# Nanobody substitutions against ribosome-binding factor A

Target, ribosome-binding factor A from Pseudomonadota: MMAQSLEDVISGIVKARFADAEIEDITYESDFDSDGDPILRITVVFASELAAVDPHKLAGLVRHVRPSLNERREARFPIFRFVSKRDNDRMRHEAA

Starting nanobody, numbered sequentially along the chain: DVQLQESGGGSVQAGGSLTLSCTASGLIFGSYLMGWYRQAPGKERELIATISSTGYTHYKDSVQGRFIITRDNTGDNTKSTVTLQMNRLKPEDTAVYYCNTFDLRNLKQTWGQGTRVTVSS

Computed backbone of the complex, before any changes:
């Protein structure tokens, strides 16, 4: 009953992998791909510009998350998006 | 698929300069990171310089102020060339230097073949 939520688990893995970076926010959105298969969109917002984040750690993140999704029988496929706070704020401002 | 062609490198005396170049083809649009890693004998590969598709840069402290990463992808969205100008080289800069690209949309990483740099005292 006291199991961590999926979002708490994913957030923990992401923060541990990027311990040297400041993560501003992690957001989650349930959606479907063009074939109708379920996806989980995970947006990681870094406080810094993305150039300051190690690209190799970005590339490997899915492999670190997938075992936890499988253990929980999560049907949604994880789709990561990485963005800086500045770019994320600009997109929200422009959408307003 | 992205292909990388690296060039530059070689041997130089301490205090000298070298320029490395990396051309990525097959990189069409969108957000990406390009950068340079290096691996000295007996050590792990380390990130030394990064540049984003929007031009932001970041450097490892040990090369800050000596190395300059620049990018040219004006007018041609199928190729991007990244240049690493290495100044005031030290023997501890001796390593194999690897170009790397990371496509932020599909999360795929591509490595270059590696370019040897030797700095003799």
């Amino acid at each position: 009953m006291m199991a961590q939520s999926l979002e708490d688990v994913i957030s923990g893995i992401v923060k541990a992998r990027f311990a040297d970076a400041e993560i501003e926010d992690i957001t989650y959105e349930s959606d479907f791909d063009s074939d109708g298969d379920p996806i989980l969109r995970i947006t990681v917002v870094f406080a810094s510009e993305l150039a300051a984040v190690d690209p190799h750690k970005l590339a490997g993140l899915v492999r670190h998350v997938r075992p936890s999704l499988n253990e929980r029988r999560e049907a949604r496929f994880p789709i990561f998006r990485f963005v800086s706070k500045r770019d994320n704020d600009r997109m929200r401002h422009e959408a307003a | 698929d992205v292909q990388l062609q690296e060039s530059g490198g070689g041997s130089v005396q301490a205090g000298g300069s070298l320029t490395l170049s990396c051309t990525a083809s097959g990189l069409i649009f969108g957000s990406y990171l390009m950068g340079w890693y290096r691996q000295a004998p007996g050590k792990e590969r380390e990130l030394i310089a990064t540049i984003s598709s929007t031009g932001y840069t970041h450097y490892k402290d040990s090369v800050q102020g000596r190395f300059i990463i620049t990018r040219d992808n004006t007018g041609d969205n199928t190729k991007s060339t990244v240049t690493l100008q290495m100044n005031r080289l030290k023997p501890e800069d001796t390593a194999v230097y690897y170009c790397n690209t990371f496509d932020l949309r599909n999360l795929k990483q591509t490595w270059g073949q590696g370019t040897r740099v030797t700095v003799s005292s």

All structures and binding effects here are computed, and none has been tested by experiment.

## Round 1

Should Ser52Val + Tyr56Arg + Phe102Leu go into affinity maturation?

Prediction: Optional; binding seems about the same, and the starting design remains the current lead.

In CDR2, Val52 rests against target Ala51, which serine only grazed. Arg56 forms a salt bridge with target Glu49, but replaces tyrosine's hydrogen bond to target Arg86 with a nearby like charge. In CDR3, Leu102 keeps phenylalanine's contacts with target Pro55, Leu58 and Ala59. Gains and losses may cancel.

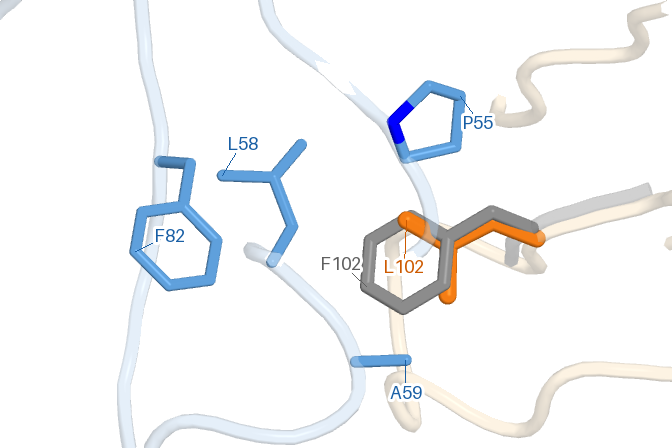
Phe102Leu beside target Pro55, Leu58, Ala59 and Phe82, with the old side chain gray, the new one orange and the target's residues blue. Each close-up shows one of several predicted models, with close polar atoms joined by dashes; the discussion ignores those that don't recur across predictions.

## Round 2

Is the Ser52Thr + Gln109Phe variant a stronger binder than the current lead, or a weaker one?

Prediction: A stronger binder. It becomes the current lead, and both substitutions carry forward.

Thr52 makes fuller contact with target Ala51. In CDR3, Phe109 gives up glutamine's hydrogen bond to target His56, but still lies against His56 and Ala59 and also reaches Pro55. Elsewhere, binder Tyr37 loses its hydrogen bonds to the target, and binder Leu33 leaves target Pro55. The added nonpolar contact plausibly outweighs these losses, though neither substitution can be credited alone.

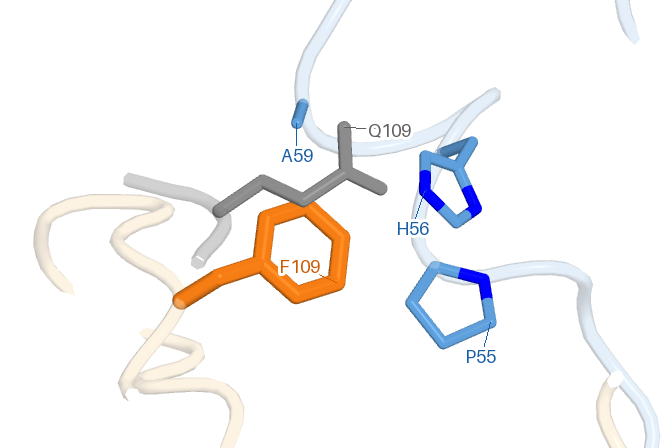
Gln109Phe beside target Pro55, His56 and Ala59.

## Round 3

Should Leu33Met + Leu107Asn be considered a downgrade from the current lead?

Prediction: Yes, a large downgrade.

In CDR1, Met33 keeps leucine's contact with target Leu50 and adds Pro55. In CDR3, Asn107 trades contact with the ring of target Phe82 for a hydrogen bond to the backbone of target Phe80. That bond may be poor compensation for uncovering a hydrophobic surface, although the more flexible methionine could also contribute.

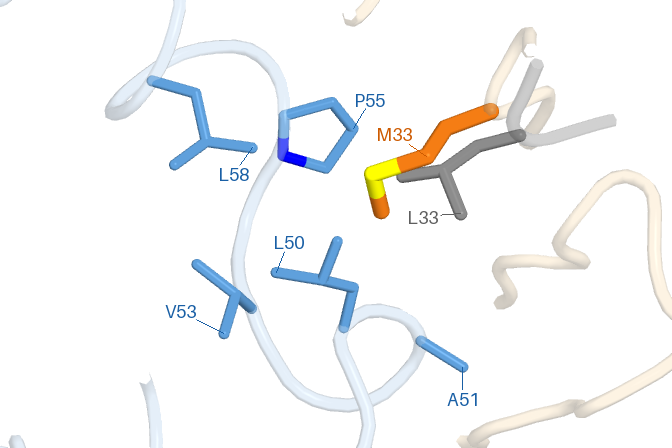
Leu33Met among target Leu50, Ala51, Val53, Pro55 and Leu58.

## Round 4

Could Leu33Phe + Thr50Leu + Leu107Ile cost the binder some of its grip?

Prediction: Yes, the grip loosens sharply.

In the current lead, binder Leu33 meets target Leu50, Thr50 in CDR2 meets target Ala51, and Leu107 meets target Phe82. The variant cannot be placed reliably, so its contacts are unknown. All the replacements are hydrophobic, which suggests that added bulk or altered branching spoils the fit.

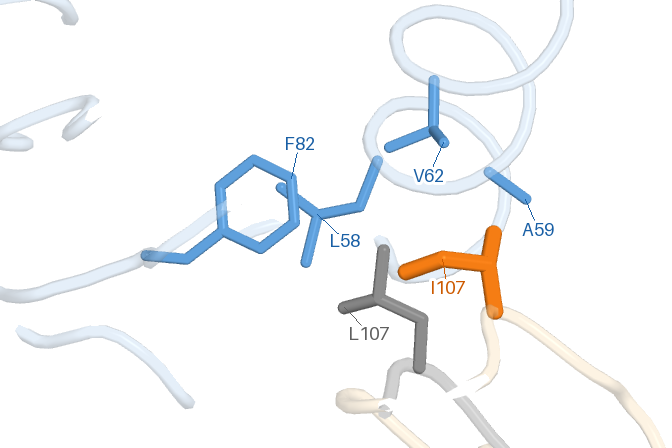
Leu107Ile near target Leu58, Ala59, Val62 and Phe82.

## Round 5

Is His58Asn + Phe102Leu harmful or helpful to the complex?

Prediction: Very harmful.

His58 in the binder's CDR2 normally lies against target Ala51 and Ala52, while Phe102 covers the helix at target Pro55, Leu58 and Ala59. Both replacements are smaller and lack a ring, and the complex becomes uncertain. Leu102 was tolerated in round 1, so suspicion falls on Asn58 or on the combination with the current lead's other residues.

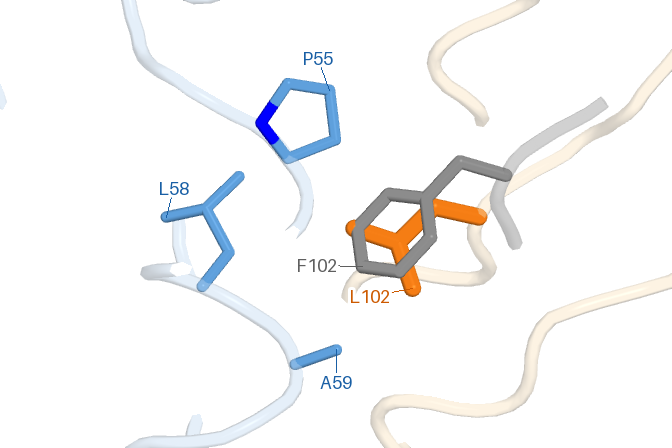
Phe102Leu beside target Pro55, Leu58 and Ala59.

## Round 6

Would Phe102Tyr + Phe109Tyr hurt the binder's grip?

Prediction: Yes, it would weaken binding greatly.

The two binder phenylalanines share the largely nonpolar helical face around target Pro55 and Ala59. Each substitution adds only a hydroxyl, yet no dependable binding arrangement emerges. A hydroxyl needs room and, if buried, a hydrogen-bond partner; at least one of these sites may fail to provide them.

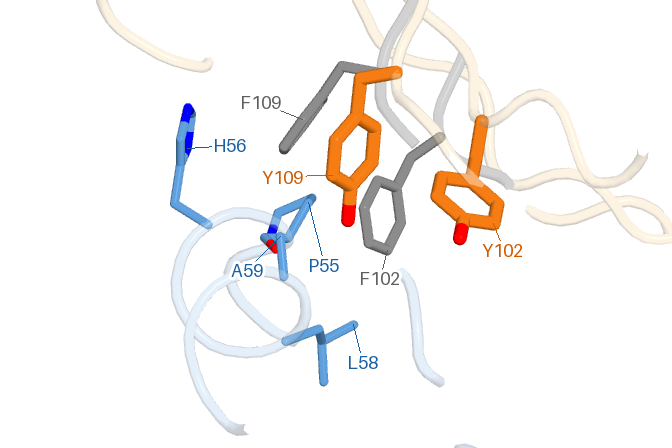
Phe109Tyr and Phe102Tyr laid onto the earlier design's pose, near target Pro55, His56, Leu58 and Ala59.

## Round 7

Should Thr50Val + Phe109Arg go into affinity maturation?

Prediction: No; it seems to undermine binding severely.

Valine preserves the shape of binder Thr50, next to target Ala51, but removes its hydroxyl. Arginine puts a flexible, charged chain where Phe109 covered target Pro55, His56 and Ala59. Either change could be costly, and the modelled complex is too uncertain to separate them.

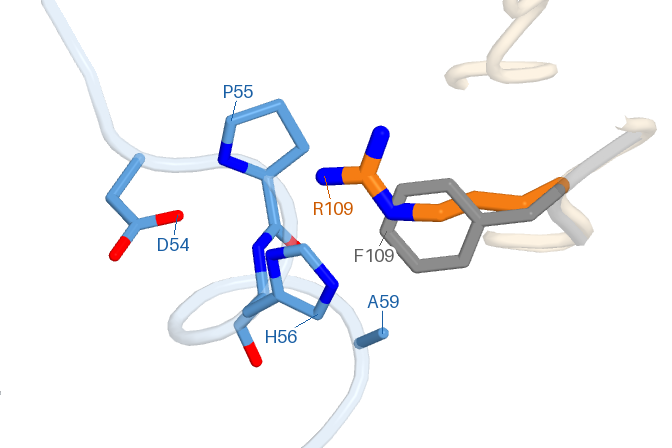
Phe109Arg laid onto the earlier design's pose, near target Asp54, Pro55, His56 and Ala59.

## Round 8

Which better describes the Leu33Phe + Leu107Ile + Phe109Gly variant: stronger than the current lead, or weaker?

Prediction: Much weaker.

Glycine removes the ring that covered target Pro55, His56 and Ala59, and may loosen CDR3. The other substitutions again replace the leucines facing target Leu50 and Phe82. No trustworthy contacts emerge, and since that pair also appeared in round 4, the loss cannot be pinned on glycine alone.

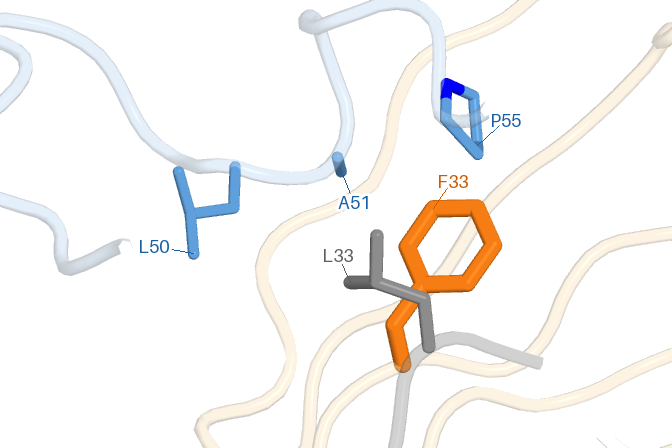
Leu33Phe laid onto the earlier design's pose, near target Leu50, Ala51 and Pro55.

## Round 9

Does Tyr56Arg + Leu104Ile amount to a downgrade from the current lead?

Prediction: Yes, a steep downgrade.

Arg56 again pairs with target Glu49, loses tyrosine's hydrogen bond and brings positive charge close to target Arg86. In CDR3, Ile104 touches target Phe82, whereas leucine touched target Leu50. Because Arg56 was tolerated in round 1, the altered branching at 104 is a reasonable suspect, though the two effects are not separated.

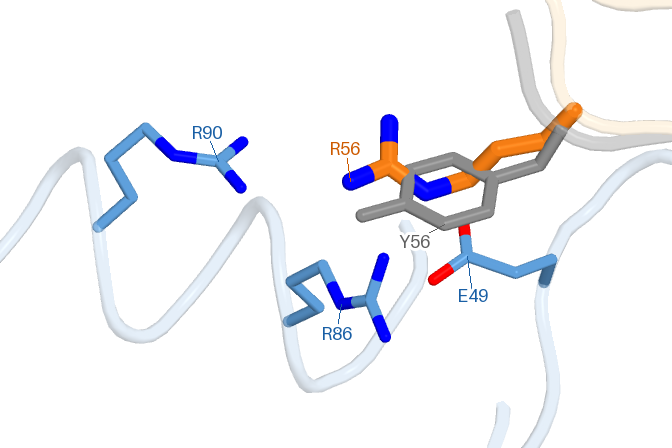
Tyr56Arg beside target Glu49, Arg86 and Arg90.

## Round 10

Could Tyr56Trp + Phe102Tyr + Leu104Met loosen the binder's hold?

Prediction: Yes, it loosens considerably.

Tryptophan removes the hydroxyl of Tyr56, which lay between target Glu49 and Arg86 and hydrogen-bonded to the latter. Tyr102 adds a polar group by the target helix, and Met104 replaces the branched leucine at target Leu50. These similar-looking replacements may disturb a close fit, but the variant's position on the target is unresolved.

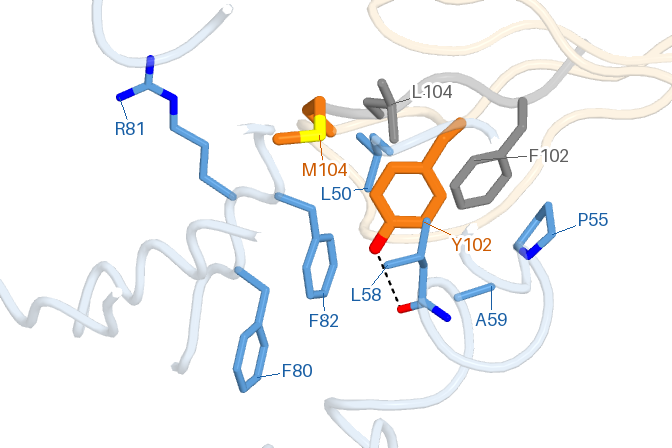
Phe102Tyr and Leu104Met near target Leu50, Pro55, Leu58, Ala59 and Phe82.

## Round 11

Is Thr50Asn + Leu104Ala harmful or helpful to the complex?

Prediction: Strongly harmful.

Asparagine replaces the compact threonine beside target Ala51 with a more polar amide. Alanine removes most of the side chain that reached target Leu50. Both could strip nonpolar contact from the same target loop, although the model offers no reliable arrangement to confirm this.

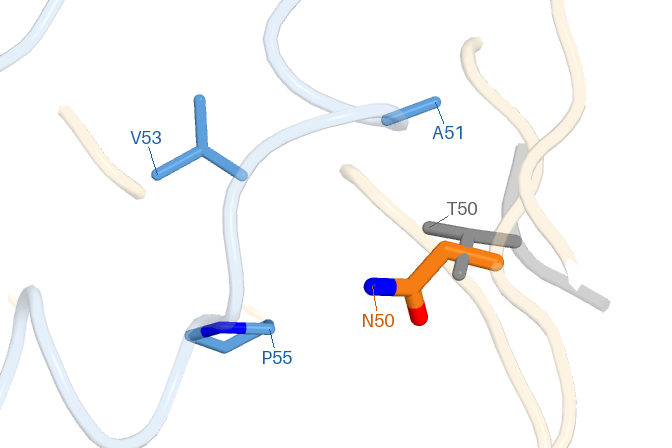
Thr50Asn near target Ala51, Val53 and Pro55.

## Round 12

Would Thr50Leu + Thr52Met hurt the binder's grip?

Prediction: Yes, it would weaken binding substantially.

Both binder threonines sit against target Ala51, and both replacements are longer and lack a hydroxyl. With no well-defined complex to inspect, crowding is only an inference, but this part of CDR2 may lie too close to the target loop for larger side chains.

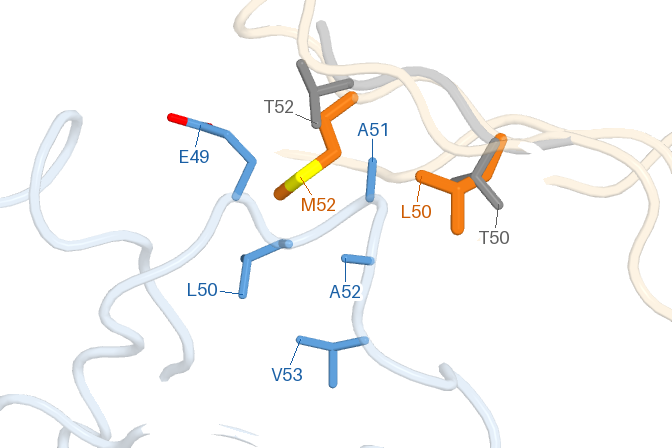
Thr52Met and Thr50Leu laid onto the earlier design's pose, along target Glu49 to Val53.

## Round 13

Should Thr50Pro + Phe102Leu + Leu104Arg go into affinity maturation?

Prediction: No; it seems to undermine binding badly.

Proline removes a backbone hydrogen-bond donor and may distort the binder strand facing target Ala51. Leu102 offers the target helix less surface, and Arg104 brings charge to a site that contacted target Leu50. The new contacts cannot be established, leaving several possible causes.

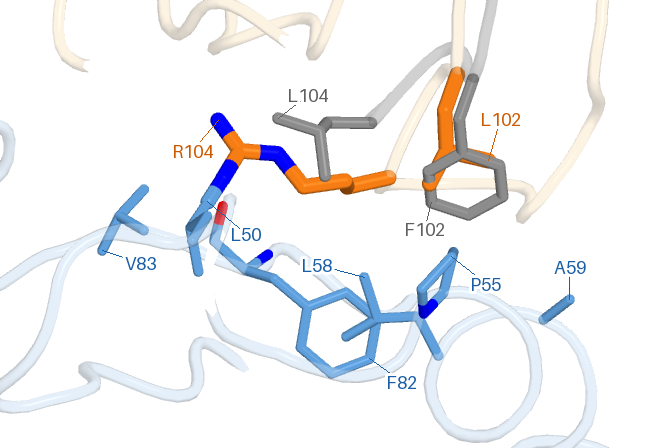
Leu104Arg and Phe102Leu near target Leu50, Pro55, Leu58, Ala59 and Phe82.

## Round 14

Does Tyr56Arg + Phe109Ser make a stronger binder than the current lead, or a weaker one?

Prediction: A far weaker one.

Serine is too small to replace the ring over target Pro55, His56 and Ala59, and arginine again displaces the tyrosine bonded to target Arg86. The binding geometry is unclear. Given the tolerance of Arg56 in round 1, lost coverage at binder position 109 is a plausible contributor.

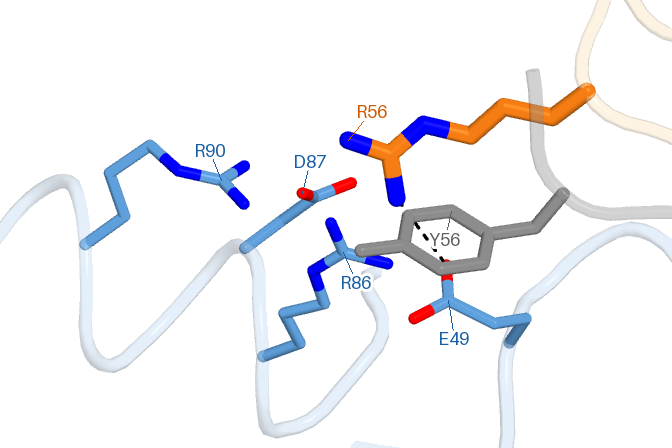
Tyr56Arg near target Glu49, Arg86, Asp87 and Arg90.

## Round 15

Should Leu104Gly + Leu107Ala count as a downgrade from the current lead?

Prediction: Yes, a major downgrade.

These CDR3 leucines contact target Leu50 and Phe82, respectively. Cutting both back removes much of the loop's hydrophobic surface, and glycine adds backbone freedom. The variant finds no convincing placement, consistent with the leucines helping to anchor the loop.

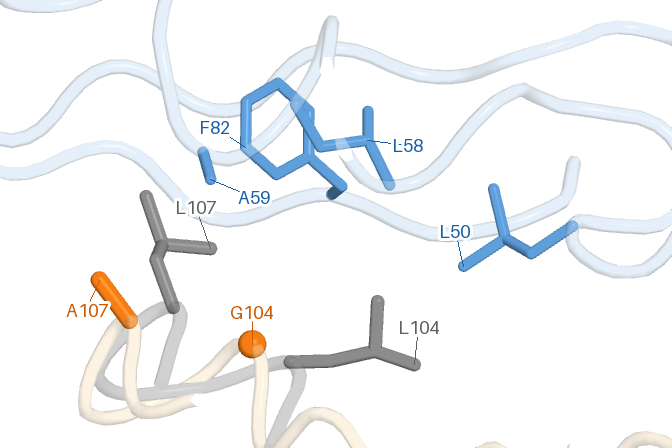
Leu107Ala and Leu104Gly laid onto the earlier design's pose, near target Leu50, Leu58, Ala59 and Phe82.

## Round 16

Could Thr50Met + Thr52Val + Arg105Tyr cost the binder some of its grip?

Prediction: Yes, the grip loosens markedly.

The first two substitutions remove the hydroxyls beside target Ala51, while Arg105 in CDR3 had no lasting target contact to lose. Val52 was accommodated in round 1, so the long Met50 is more suspect. The complex is poorly defined, however, and Tyr105 could also alter its loop.

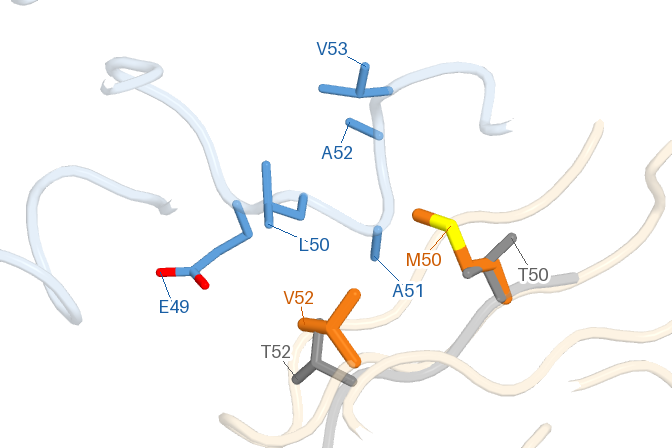
Thr50Met and Thr52Val laid onto the earlier design's pose, along target Glu49 to Val53.

## Round 17

Is Ser31Asn + Thr54Ser + Thr57Ser harmful or helpful to the complex?

Prediction: Helpful. The variant becomes the current lead, carrying all three substitutions forward.

Binder positions 31 in CDR1 and 54 in CDR2 make no persistent target contact before or after. Ser57, like the threonine it replaces, only brushes target Ala51. The contacts do not explain this gain.

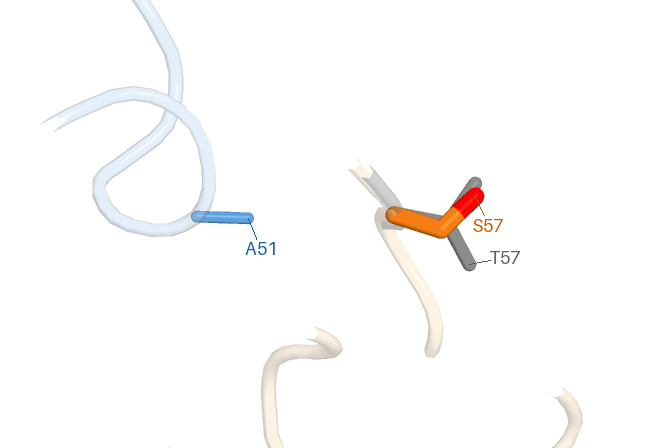
Thr57Ser beside target Ala51.

## Round 18

Would Thr52Ser + Ser53Tyr hurt the binder's grip?

Prediction: No, it would improve it. Both substitutions are kept in the new current lead.

Position 52 returns to serine and now contacts target Glu49 instead of Ala51. Ser53 in CDR2 made no steady contact, but Tyr53 lies along a target helix at Asp87, Arg90 and Met91, where its ring can cover the nonpolar parts of those side chains. Binder Asn31 now meets target Met91, the Ser54 backbone hydrogen-bonds to target Asp87, and framework Leu47 gains contact with target Asp54. The broader interface probably explains the gain, though Tyr53 is never tried alone.

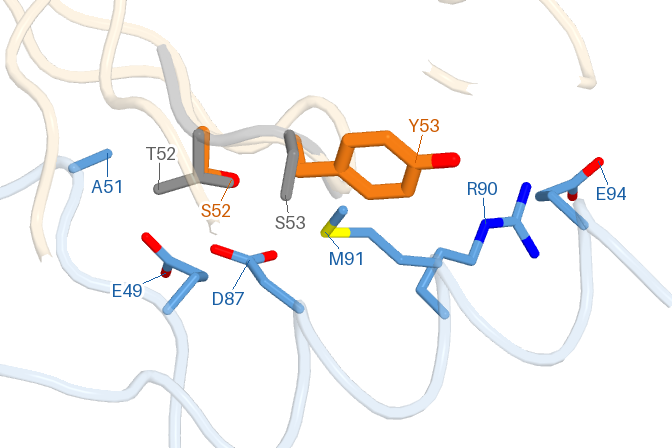
Ser53Tyr and Thr52Ser, with the old binder laid onto the new pose, near target Glu49, Ala51, Asp87, Arg90 and Met91.

## The resulting design

The best design overall comes from round 18: DVQLQESGGGSVQAGGSLTLSCTASGLIFGNYLMGWYRQAPGKERELIATISYSGYSHYKDSVQGRFIITRDNTGDNTKSTVTLQMNRLKPEDTAVYYCNTFDLRNLKFTWGQGTRVTVSS

It differs from the start by Ser31Asn + Ser53Tyr + Thr54Ser + Thr57Ser + Gln109Phe. It is predicted to bind far better than the starting nanobody, and its interface is modelled with confidence.

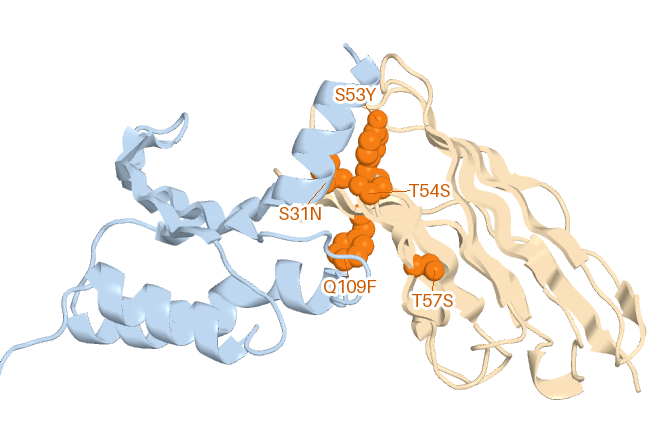
The whole final complex, with the target pale blue, the binder pale orange and side chains that differ from the start as orange spheres.

## What this target wants from a binder

The predictions favor a closely fitted hydrophobic core. Binder Phe102 and Phe109 cover the target helix at Pro55, His56, Leu58 and Ala59, while binder Leu33, Leu104 and Leu107 together cover target Leu50, Phe80 and Phe82. The backbone of Leu104 also hydrogen-bonds to that of target Phe82. Framework Tyr37 and Leu47 add contacts with target His56 and Asp54.

Along the target loop from Glu49 to Ala52, they favor small hydroxyl-bearing residues at binder positions 50 and 52, flanked by the rings of Tyr56 and His58. In the final model, Thr50 hydrogen-bonds to the backbone of target Ala51, and every variant that replaces it is predicted to bind far worse. At the target helix bearing Asp87, Arg90 and Met91, they favor an aromatic residue at binder position 53, with small polar neighbors, Asn31 and Ser54, bonding to Asp87.

The models argue against shrinking, rebranching or adding charge to the core leucines, adding hydroxyls to the phenylalanines, putting tiny or charged residues at binder position 109, and crowding target Ala51. Arginine at binder position 56 shows no net benefit, perhaps because target Arg86 adjoins its salt-bridge partner. Since every round combines substitutions, these preferences are firmer for the sets tried than for any single residue.